Side-chain substitutions in a minibinder against a DUF4166 protein

The target was a DUF4166 domain-containing protein from Xanthomonadaceae, represented by this sequence: MTPTLFQRLLGAEFYHLSPQVKALHSQSGQFVWRGLSTIERGNGLLARLACSVARLPPSMREVPVSVAFTCDNARETWQRSFNGVPMYSRLALDAGRLHERLGLMSFRFRLYRIGADLHWVAEEAKFLGLIPLPAFWCEGMRCREFASDGRYCFMVEARLPWFGQLIHYQGWLMPDDGKPAD

The starting design was a 63-residue minibinder: DDDDDWEEEDAIEEFFDIFEEEVDDDDVDDEEFYAVVDFFERFFGGRNPLFRRRLRRFLRRRR

Predicted structure:
């Protein structure tokens, strides 16, 4: 039995997560989930810069989203598409933490279970793996996975003091039955 | 220069290329611009001499 990356990171806590969150993070190989999402960029200079560096999509309201996953026990690739606009992440295990490459940014996360929800708490953020961002950037990041109305849901927010919202995106996903989209 | 790692100077140039593009947007006011610059000086400039030098050069050209 080969545990997934998230099962390795969470251990026994994994099995107390809501069924929909567990379902997404229990799969290995190649699979697709689809749903709807809303993306709201902040409007200021720092928000635009942060979004450009992380290569986040533009603001969109209630658009189709798909996520093509490629997962093994050490690494995951998440190929997201928001109304056809790509957003790519590479995930790996890093000394008991989750490492994510998103655009030109690298993050180190600690995972927590709160109730049945999964939270990602950023401990470190670096540009191109070289230039660390100040620690309070991480304090303004909130990443949450939960179940609502029988569906897997996600919410990601980054806010800073003085600068306000940098990004907020949310949505839901359901498993694709493996049929190609034509 | 791409044996899986970026050179620090090249990373700083890439960052400032992106920053310069965003600043050239017509919607950036001076208060916000200098707040972001102050932020960069405080949190990157003190720890990275190459970053600080590049930021100073950027500011001189703008003034």
């Amino acid at each position: 039995m080969t545990p997934t990356l998230f099962q390795r990171l969470l251990g026994a806590e994994f099995y107390h997560l809501s069924p929909q969150v567990k379902a997404l993070h229990s799969q290995s190989g190649q699979f697709v989930w689809r749903g709807l999402s809303t993306i709201e960029r902040g409007n200021g200079l720092l928000a635009r810069l942060a979004c450009s560096v992380a290569r986040l999509p533009p603001s969109m309201r209630e658009v189709p989203v798909s996520v093509a996953f490629t997962c093994d026990n050490a690494r995951e690739t998440w190929q997201r598409s928001f109304n056809g606009v790509p957003m790519y992440s590479r995930l790996a295990l890093d000394a008991g933490r989750l490492h994510e490459r998103l655009g030109l940014m690298s993050f180190r996360f600690r995972l927590y279970r709160i109730g049945a929800d999964l939270h990602w708490v950023a401990e470190e953020a670096k540009f191109l793996g070289l230039i660390p961002l100040p620690a309070f950037w991480c304090e303004g990041m909130r990443c949450r996975e939960f179940a609502s109305d029988g569906r897997y849901c996600f919410m990601v927010e980054a806010r800073l003091p003085w600068f306000g919202q940098l990004i907020h995106y949310q949505g839901w996903l359901m498993p694709d039955d493996g049929k190609p989209a034509d | 220069d791409d044996d899986d790692d970026w050179e620090e100077e090249d990373a700083i140039e890439e960052f400032f290329d992106i920053f310069e593009e965003e600043v050239d947007d017509d919607d950036v006011d001076d208060e916000e611009f200098y707040a972001v610059v102050d932020f960069f000086e405080r949190f990157f400039g003190g720890r990275n001499p190459l970053f600080r030098r590049r930021l100073r050069r950027f500011l001189r050209r703008r003034r």

The site was largely hydrophobic. A helical stretch of the target presented Leu45, Leu46, Leu49 and Val53 alongside the polar Arg48 and Ser52. Target Phe127, Leu128, Leu130 and Ile131 formed another nonpolar patch, and Pro134, Phe136, Trp137, Trp162 and Phe163 a surface rich in rings. None of the binders was made or assayed, so all structures and binding effects are predictions.

The first step changed alanine 11 to leucine and glutamate 14 to methionine in the binder's first helix. Predicted affinity was roughly maintained. Leu11 kept target Leu128 and reached Leu130, while Met14 settled against target Leu104, but binder Phe15 left target Leu49. The starting design remained the current lead.

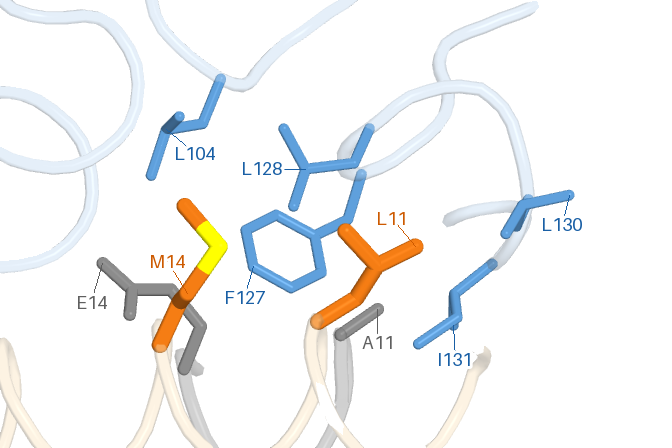
Alanine 11 to leucine and glutamate 14 to methionine, with old side chains gray, new ones orange and target residues, including Leu104, Leu128 and Leu130, blue. Throughout, dashed lines are the polar contacts of just the one model drawn; only those that persist from model to model count as bonds in the text.

Changing phenylalanine 19 to leucine in the first helix, with alanine 35 to glycine and phenylalanine 40 to glutamine in the second, was predicted to leave a far weaker binder. Position 19 lost target Leu45, and Gln40 only grazed target Leu49. Reduced hydrophobic cover and a helix-loosening glycine may both have contributed.

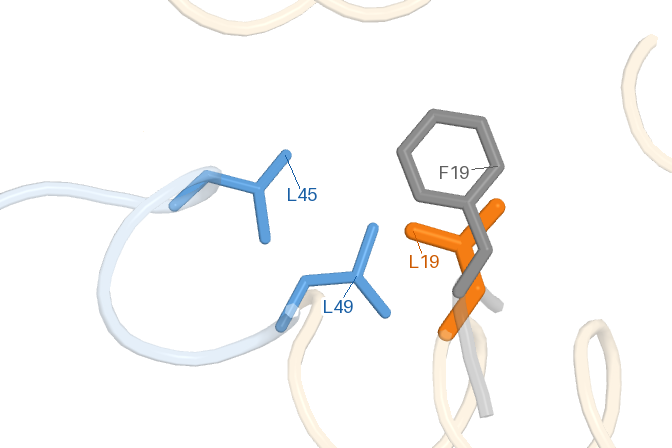
Phenylalanine 19 to leucine, beside target Leu45 and Leu49.

With isoleucine 12 to threonine and glutamate 22 to glutamine, both in the first helix, modelled binding was about as strong as in the current lead. Position 12 stayed peripheral. Gln22 kept the hydrogen bonds to target Arg48 and Ser52 but lost the salt bridge with Arg48, suggesting that the charge was dispensable.

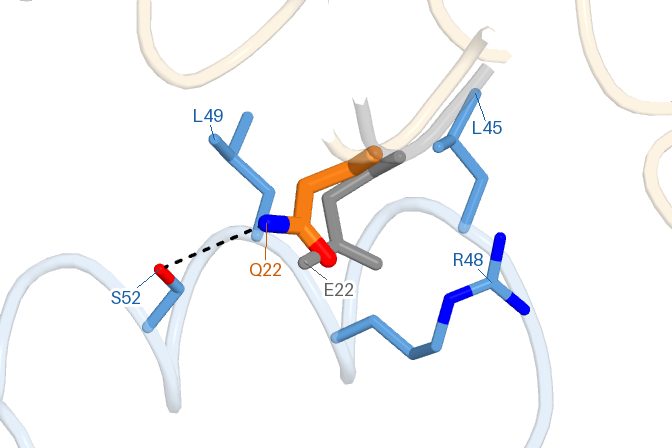
Glutamate 22 to glutamine, near target Arg48, Leu49 and Ser52.

Glutamate 22 to valine with alanine 35 to glutamate was predicted to benefit binding. Val22 gave up the polar bonds and rested against target Arg48 and Leu49, while Glu35 lay against target Phe163, which alanine had scarcely reached. Better packing at either position could explain the gain, and this variant became the current lead.

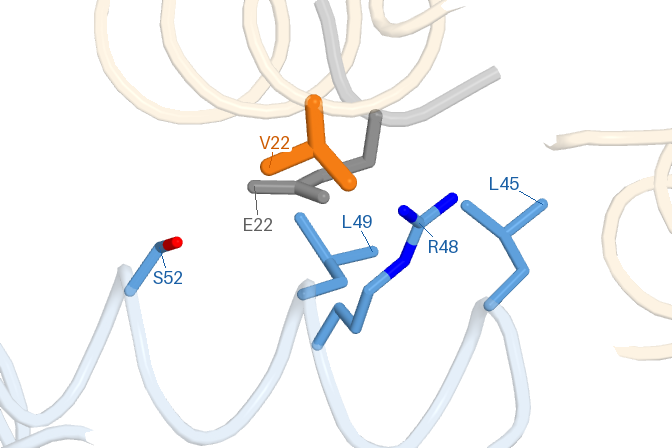
Glutamate 22 to valine, near target Arg48, Leu49 and Ser52.

Following phenylalanine 15 to tyrosine in the first helix and phenylalanine 39 to valine in the second, computed binding was reduced. Tyr15 retained target Phe127 but lost Leu49, and Val39 retained target Trp137 and Phe163 but lost Trp162. Either the added hydroxyl or the missing ring might have been responsible.

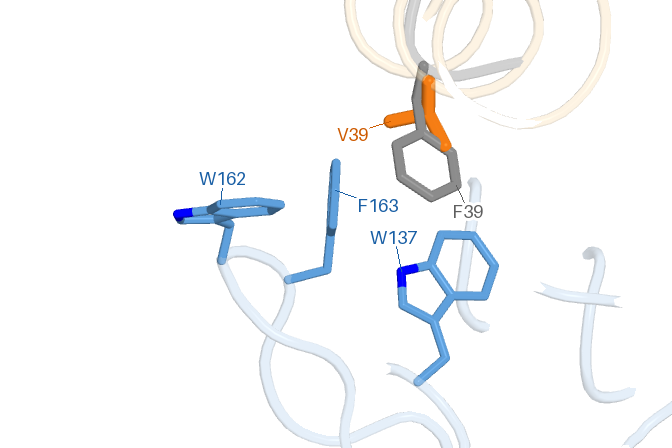
Phenylalanine 39 to valine, with target Trp137, Trp162 and Phe163.

For the variant combining tryptophan 6 to tyrosine with phenylalanine 15 to tyrosine, predicted affinity decreased sharply. Tyr6, in the binder's opening loop, still met target Leu128, while Tyr15 again lost target Leu49. The recurrence suggested that a hydroxyl, costly to bury without a partner, suited position 15 poorly, though the smaller ring at position 6 may also have mattered.

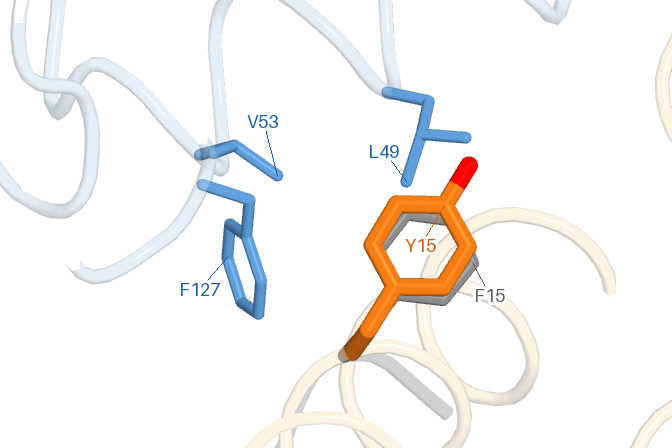
Phenylalanine 15 to tyrosine, among target Leu49, Val53 and Phe127.

Alanine 11 to glutamate and isoleucine 18 to valine, in the first helix, were expected to leave a weaker binder. Glu11 formed a salt bridge with target Arg101, but the binder shifted and position 18 moved from target Val53 to Ser52. The new charge pairing apparently did not compensate for the disturbed packing.

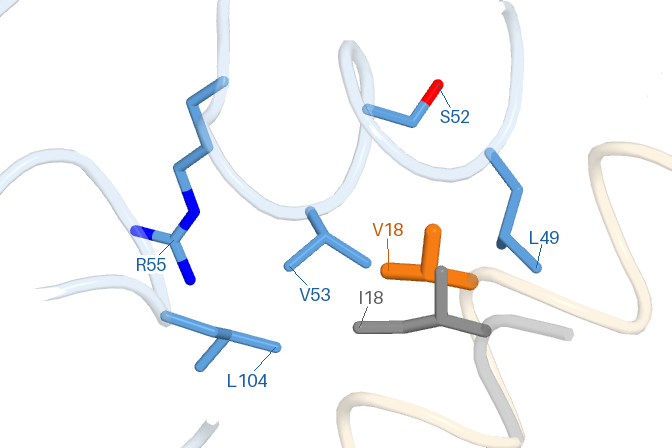
Isoleucine 18 to valine, near target Leu49, Ser52 and Val53.

In the variant with aspartate 2 to glutamine, isoleucine 18 to tyrosine and glutamate 35 to glutamine, modelled binding was weaker than in the current lead. Loop position 2 had no stable contact in either form. Tyr18 spread across target Ser52, Val53 and Leu104, whereas Gln35 largely withdrew from target Phe163. That withdrawal or an awkward fit of the tyrosine could account for the decline.

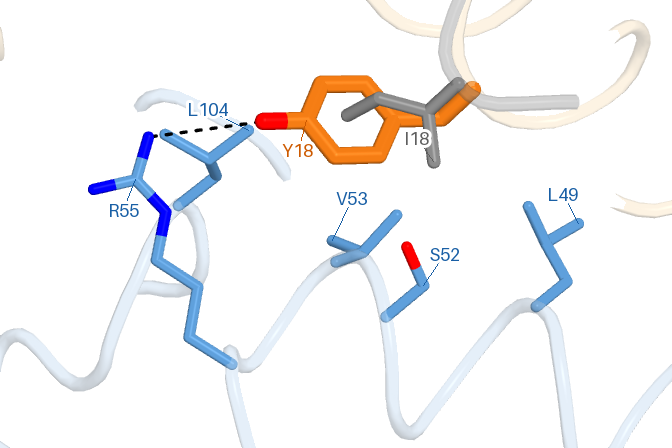
Isoleucine 18 to tyrosine, near target Ser52, Val53 and Leu104.

Tryptophan 6 to glutamate with alanine 11 to isoleucine was predicted to be detrimental. Ile11 still lay against target Leu128, but Glu6 lost the tryptophan's hold on that residue, and the binder shifted. Removing a large nonpolar side chain from the loop was a plausible cause.

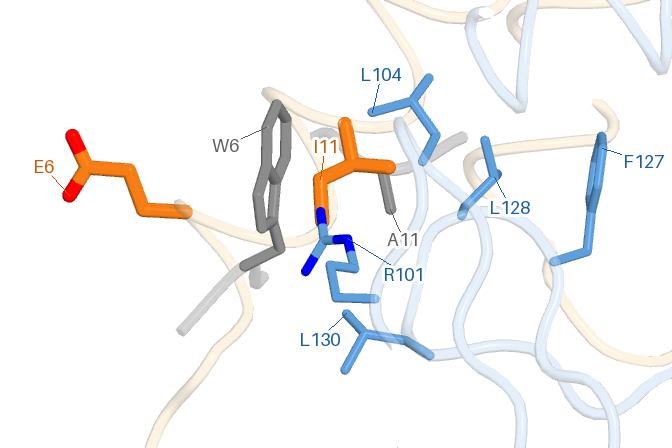
Tryptophan 6 to glutamate and alanine 11 to isoleucine, with target Leu104, Leu128 and Leu130.

Following aspartate 26 to glycine and phenylalanine 39 to valine, computed binding was enhanced, and both substitutions entered the current lead. Gly26, in the loop between the first two helices, brushed target Arg48, where aspartate had made no lasting contact. Val39 again gave up target Trp162, while binder Phe44 gained target Trp137. Glycine may have eased the loop's geometry, and the result cast further suspicion on Tyr15, the valine's earlier companion.

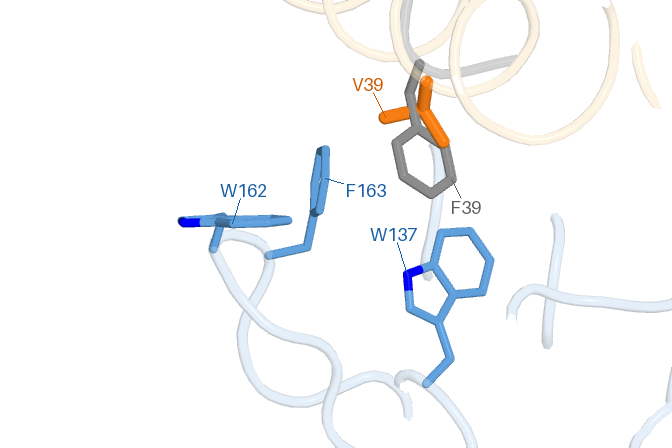
Phenylalanine 39 to valine, beside target Trp137, Trp162 and Phe163.

With alanine 11 to serine and valine 36 to leucine, predicted affinity decreased. Ser11 kept target Leu128 but lost Leu130, which alanine touched in the current lead. Leu36, in the second helix, met target Leu45 and Leu46 just as valine had. Polarity at the former position or bulk at the latter may have been unfavorable.

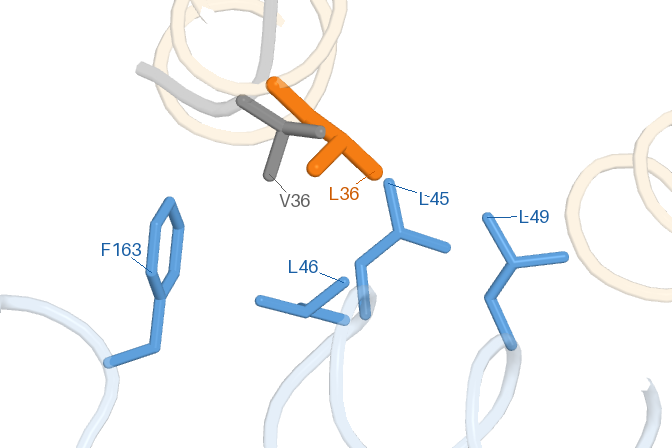
Valine 36 to leucine, near target Leu45, Leu46 and Phe163.

Glutamate 7 to alanine, glutamate 8 to alanine and phenylalanine 43 to tyrosine were predicted to leave an about equally good binder. Around the start of the first helix, Ala7 lost a faint contact with target Leu130 while Ala8 gained a firmer one. In the second helix, Tyr43 kept target Pro134 and exchanged Phe136 and Trp162 for Trp137. These seemingly balanced changes were not retained.

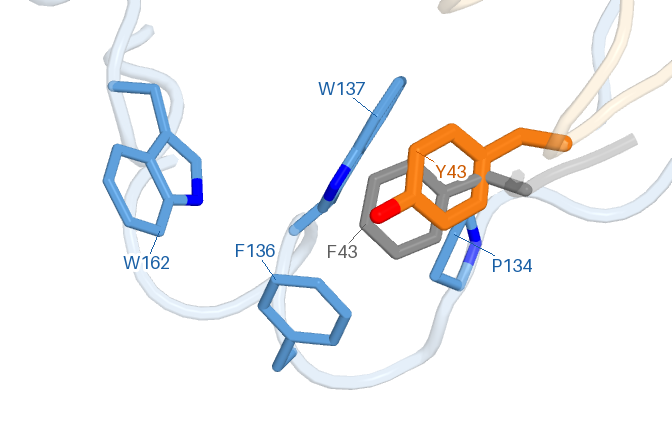
Phenylalanine 43 to tyrosine, with target Pro134, Phe136, Trp137 and Trp162.

With glutamate 32 to arginine and phenylalanine 33 to lysine, in the second helix, modelled binding was far weaker than in the current lead. Glu32 had nestled against target Gly44 and Leu45 and hydrogen-bonded to the Leu45 backbone. Arg32 lost this arrangement and the binder shifted, while position 33 remained marginal. A carboxylate can accept a hydrogen bond from a backbone amide and arginine's side chain cannot, which probably contributed.

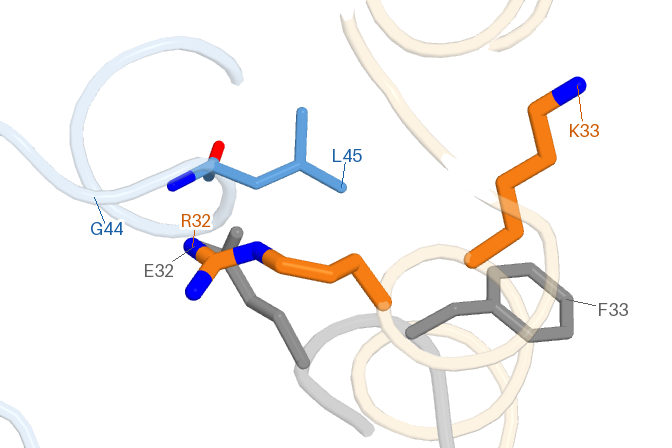
Glutamate 32 to arginine and phenylalanine 33 to lysine, beside target Gly44 and Leu45.

Glutamate 14 to alanine with phenylalanine 15 to isoleucine was predicted to be roughly neutral, and the current lead stood. Both positions kept target Phe127, with Ala14 losing target Leu128 and Ile15 trading target Leu49 for Ile131. Position 15 thus seemed to depend more on nonpolar character than on a ring or on reaching Leu49.

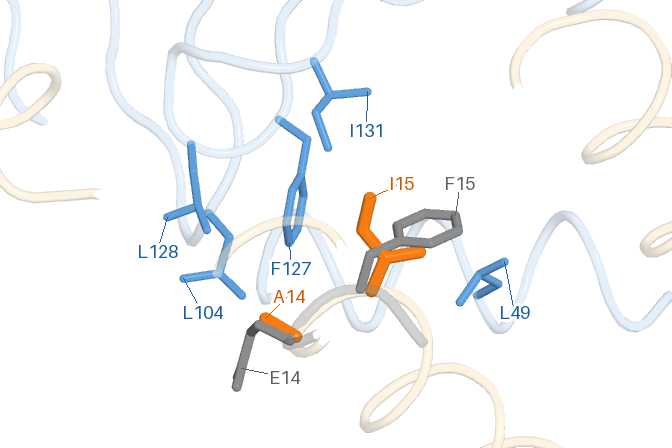
Glutamate 14 to alanine and phenylalanine 15 to isoleucine, with target Leu49, Phe127, Leu128 and Ile131.

Following glutamate 7 to tyrosine and glutamate 32 to methionine, computed binding was greatly reduced. The binder could not be placed reliably, so no new contacts could be read. Since Glu7 had only skimmed target Leu130, loss of the hydrogen-bonding carboxylate of Glu32 was the likelier explanation.

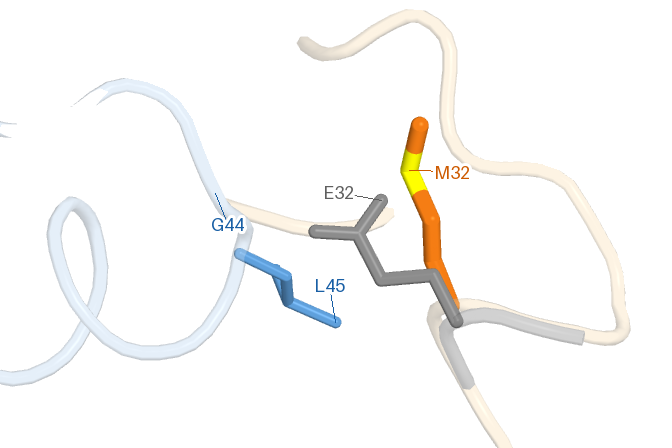
Glutamate 32 to methionine, with target Gly44 and Leu45.

For aspartate 4 to glutamate, glutamate 7 to alanine and phenylalanine 43 to tyrosine, predicted affinity was about maintained. Loop position 4 lost its salt bridge with target Arg101, Ala7 stayed peripheral, and Tyr43 preserved the contacts with target Pro134, Phe136 and Trp162. This surface appeared to tolerate a hydroxyl, but the current lead was unchanged.

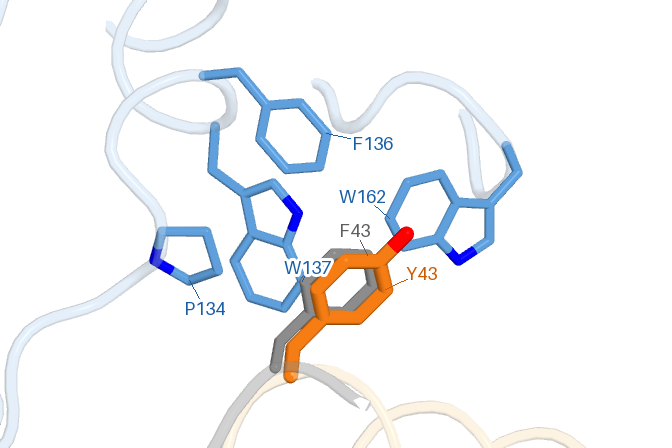
Phenylalanine 43 to tyrosine, near target Pro134, Phe136 and Trp162.

Alanine 11 to valine, phenylalanine 40 to leucine and phenylalanine 43 to tyrosine were predicted to leave a stronger binder, which became the current lead. Val11 brought more nonpolar bulk to target Leu128 and Leu130, Leu40 let go of target Leu49, and Tyr43 lay against target Pro134 and Trp137. Binder Glu14 gained a salt bridge with target Arg55. Because Tyr43 had appeared in neutral variants, valine or leucine seemed the likelier contributor, though neither was tried alone.

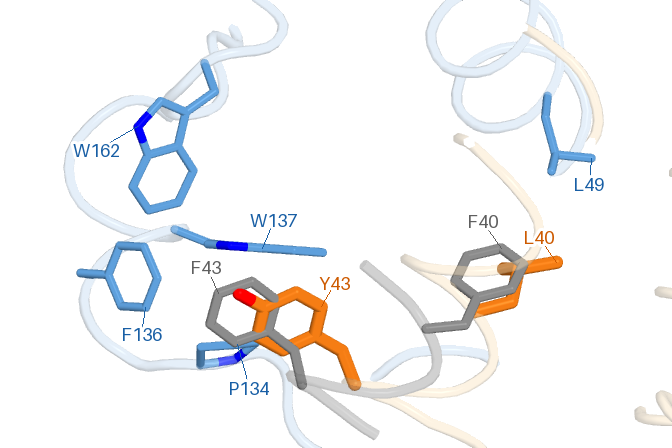
Phenylalanine 40 to leucine and phenylalanine 43 to tyrosine, with target Leu49, Pro134 and Trp137.

With phenylalanine 15 to tyrosine and valine 28 to phenylalanine, modelled binding was far weaker than in the current lead. Phe28, in the connecting loop, added target Gly44 and Arg48 to valine's contact with Leu45. Tyr15 kept target Leu49 and Phe127 but lost Val53 and Leu128, and salt bridges to target Arg55 and Arg90 disappeared. The hydroxyl was again suspect, although crowding by Phe28 could not be excluded.

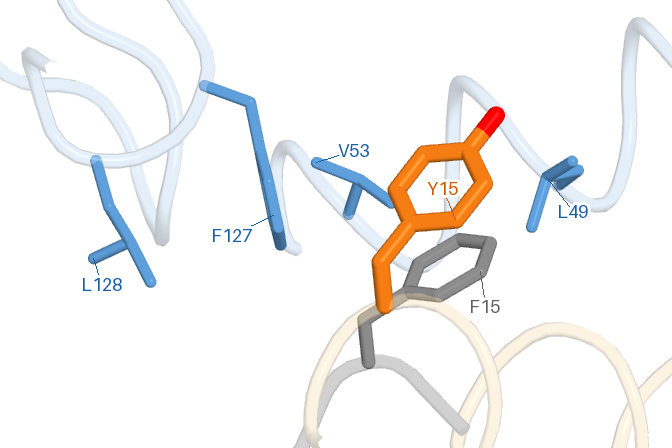
Phenylalanine 15 to tyrosine, among target Leu49, Val53, Phe127 and Leu128.

The best design overall carried Val11, Val22, Gly26, Glu35, Val39, Leu40 and Tyr43, and was predicted to bind far better than the starting design, through a confidently modelled interface.

Its sequence was: DDDDDWEEEDVIEEFFDIFEEVVDDGDVDDEEFYEVVDVLERYFGGRNPLFRRRLRRFLRRRR

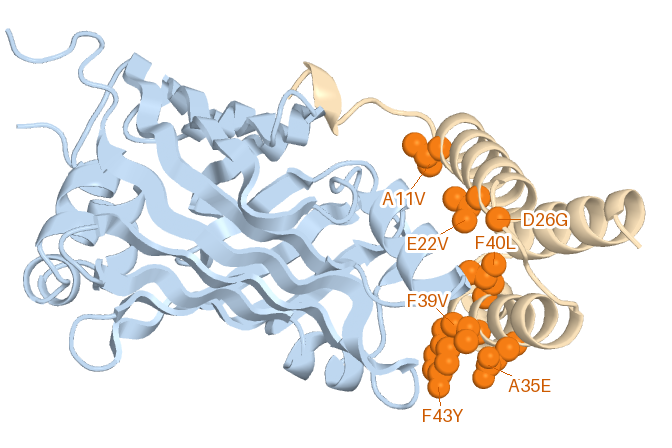
The whole final complex, with the target pale blue, the binder pale orange and side chains differing from the start as orange spheres.

The predictions favored a mostly nonpolar face across the binder's first two helices. In the first, Val11 covered target Leu128 and Leu130, Phe15 bridged target Leu49 and Phe127, Ile18 met target Val53, and Phe19 and Val22 shared target Leu49. In the second, Val36 covered target Leu45 and Leu46, while Glu35, Val39 and an aromatic residue at position 43 engaged the surface formed by target Pro134, Trp137 and Phe163. Among polar contacts, they most clearly favored keeping binder Glu32 against the backbone of target Leu45.

Because substitutions always came in groups, the warnings remain inferences. The predictions argued most consistently against tyrosine at binder position 15 and against replacing Glu32. More tentatively, they disfavored polar residues at positions 11 and 40, replacement of Trp6 or Ile18, and added bulk at positions 28 and 36.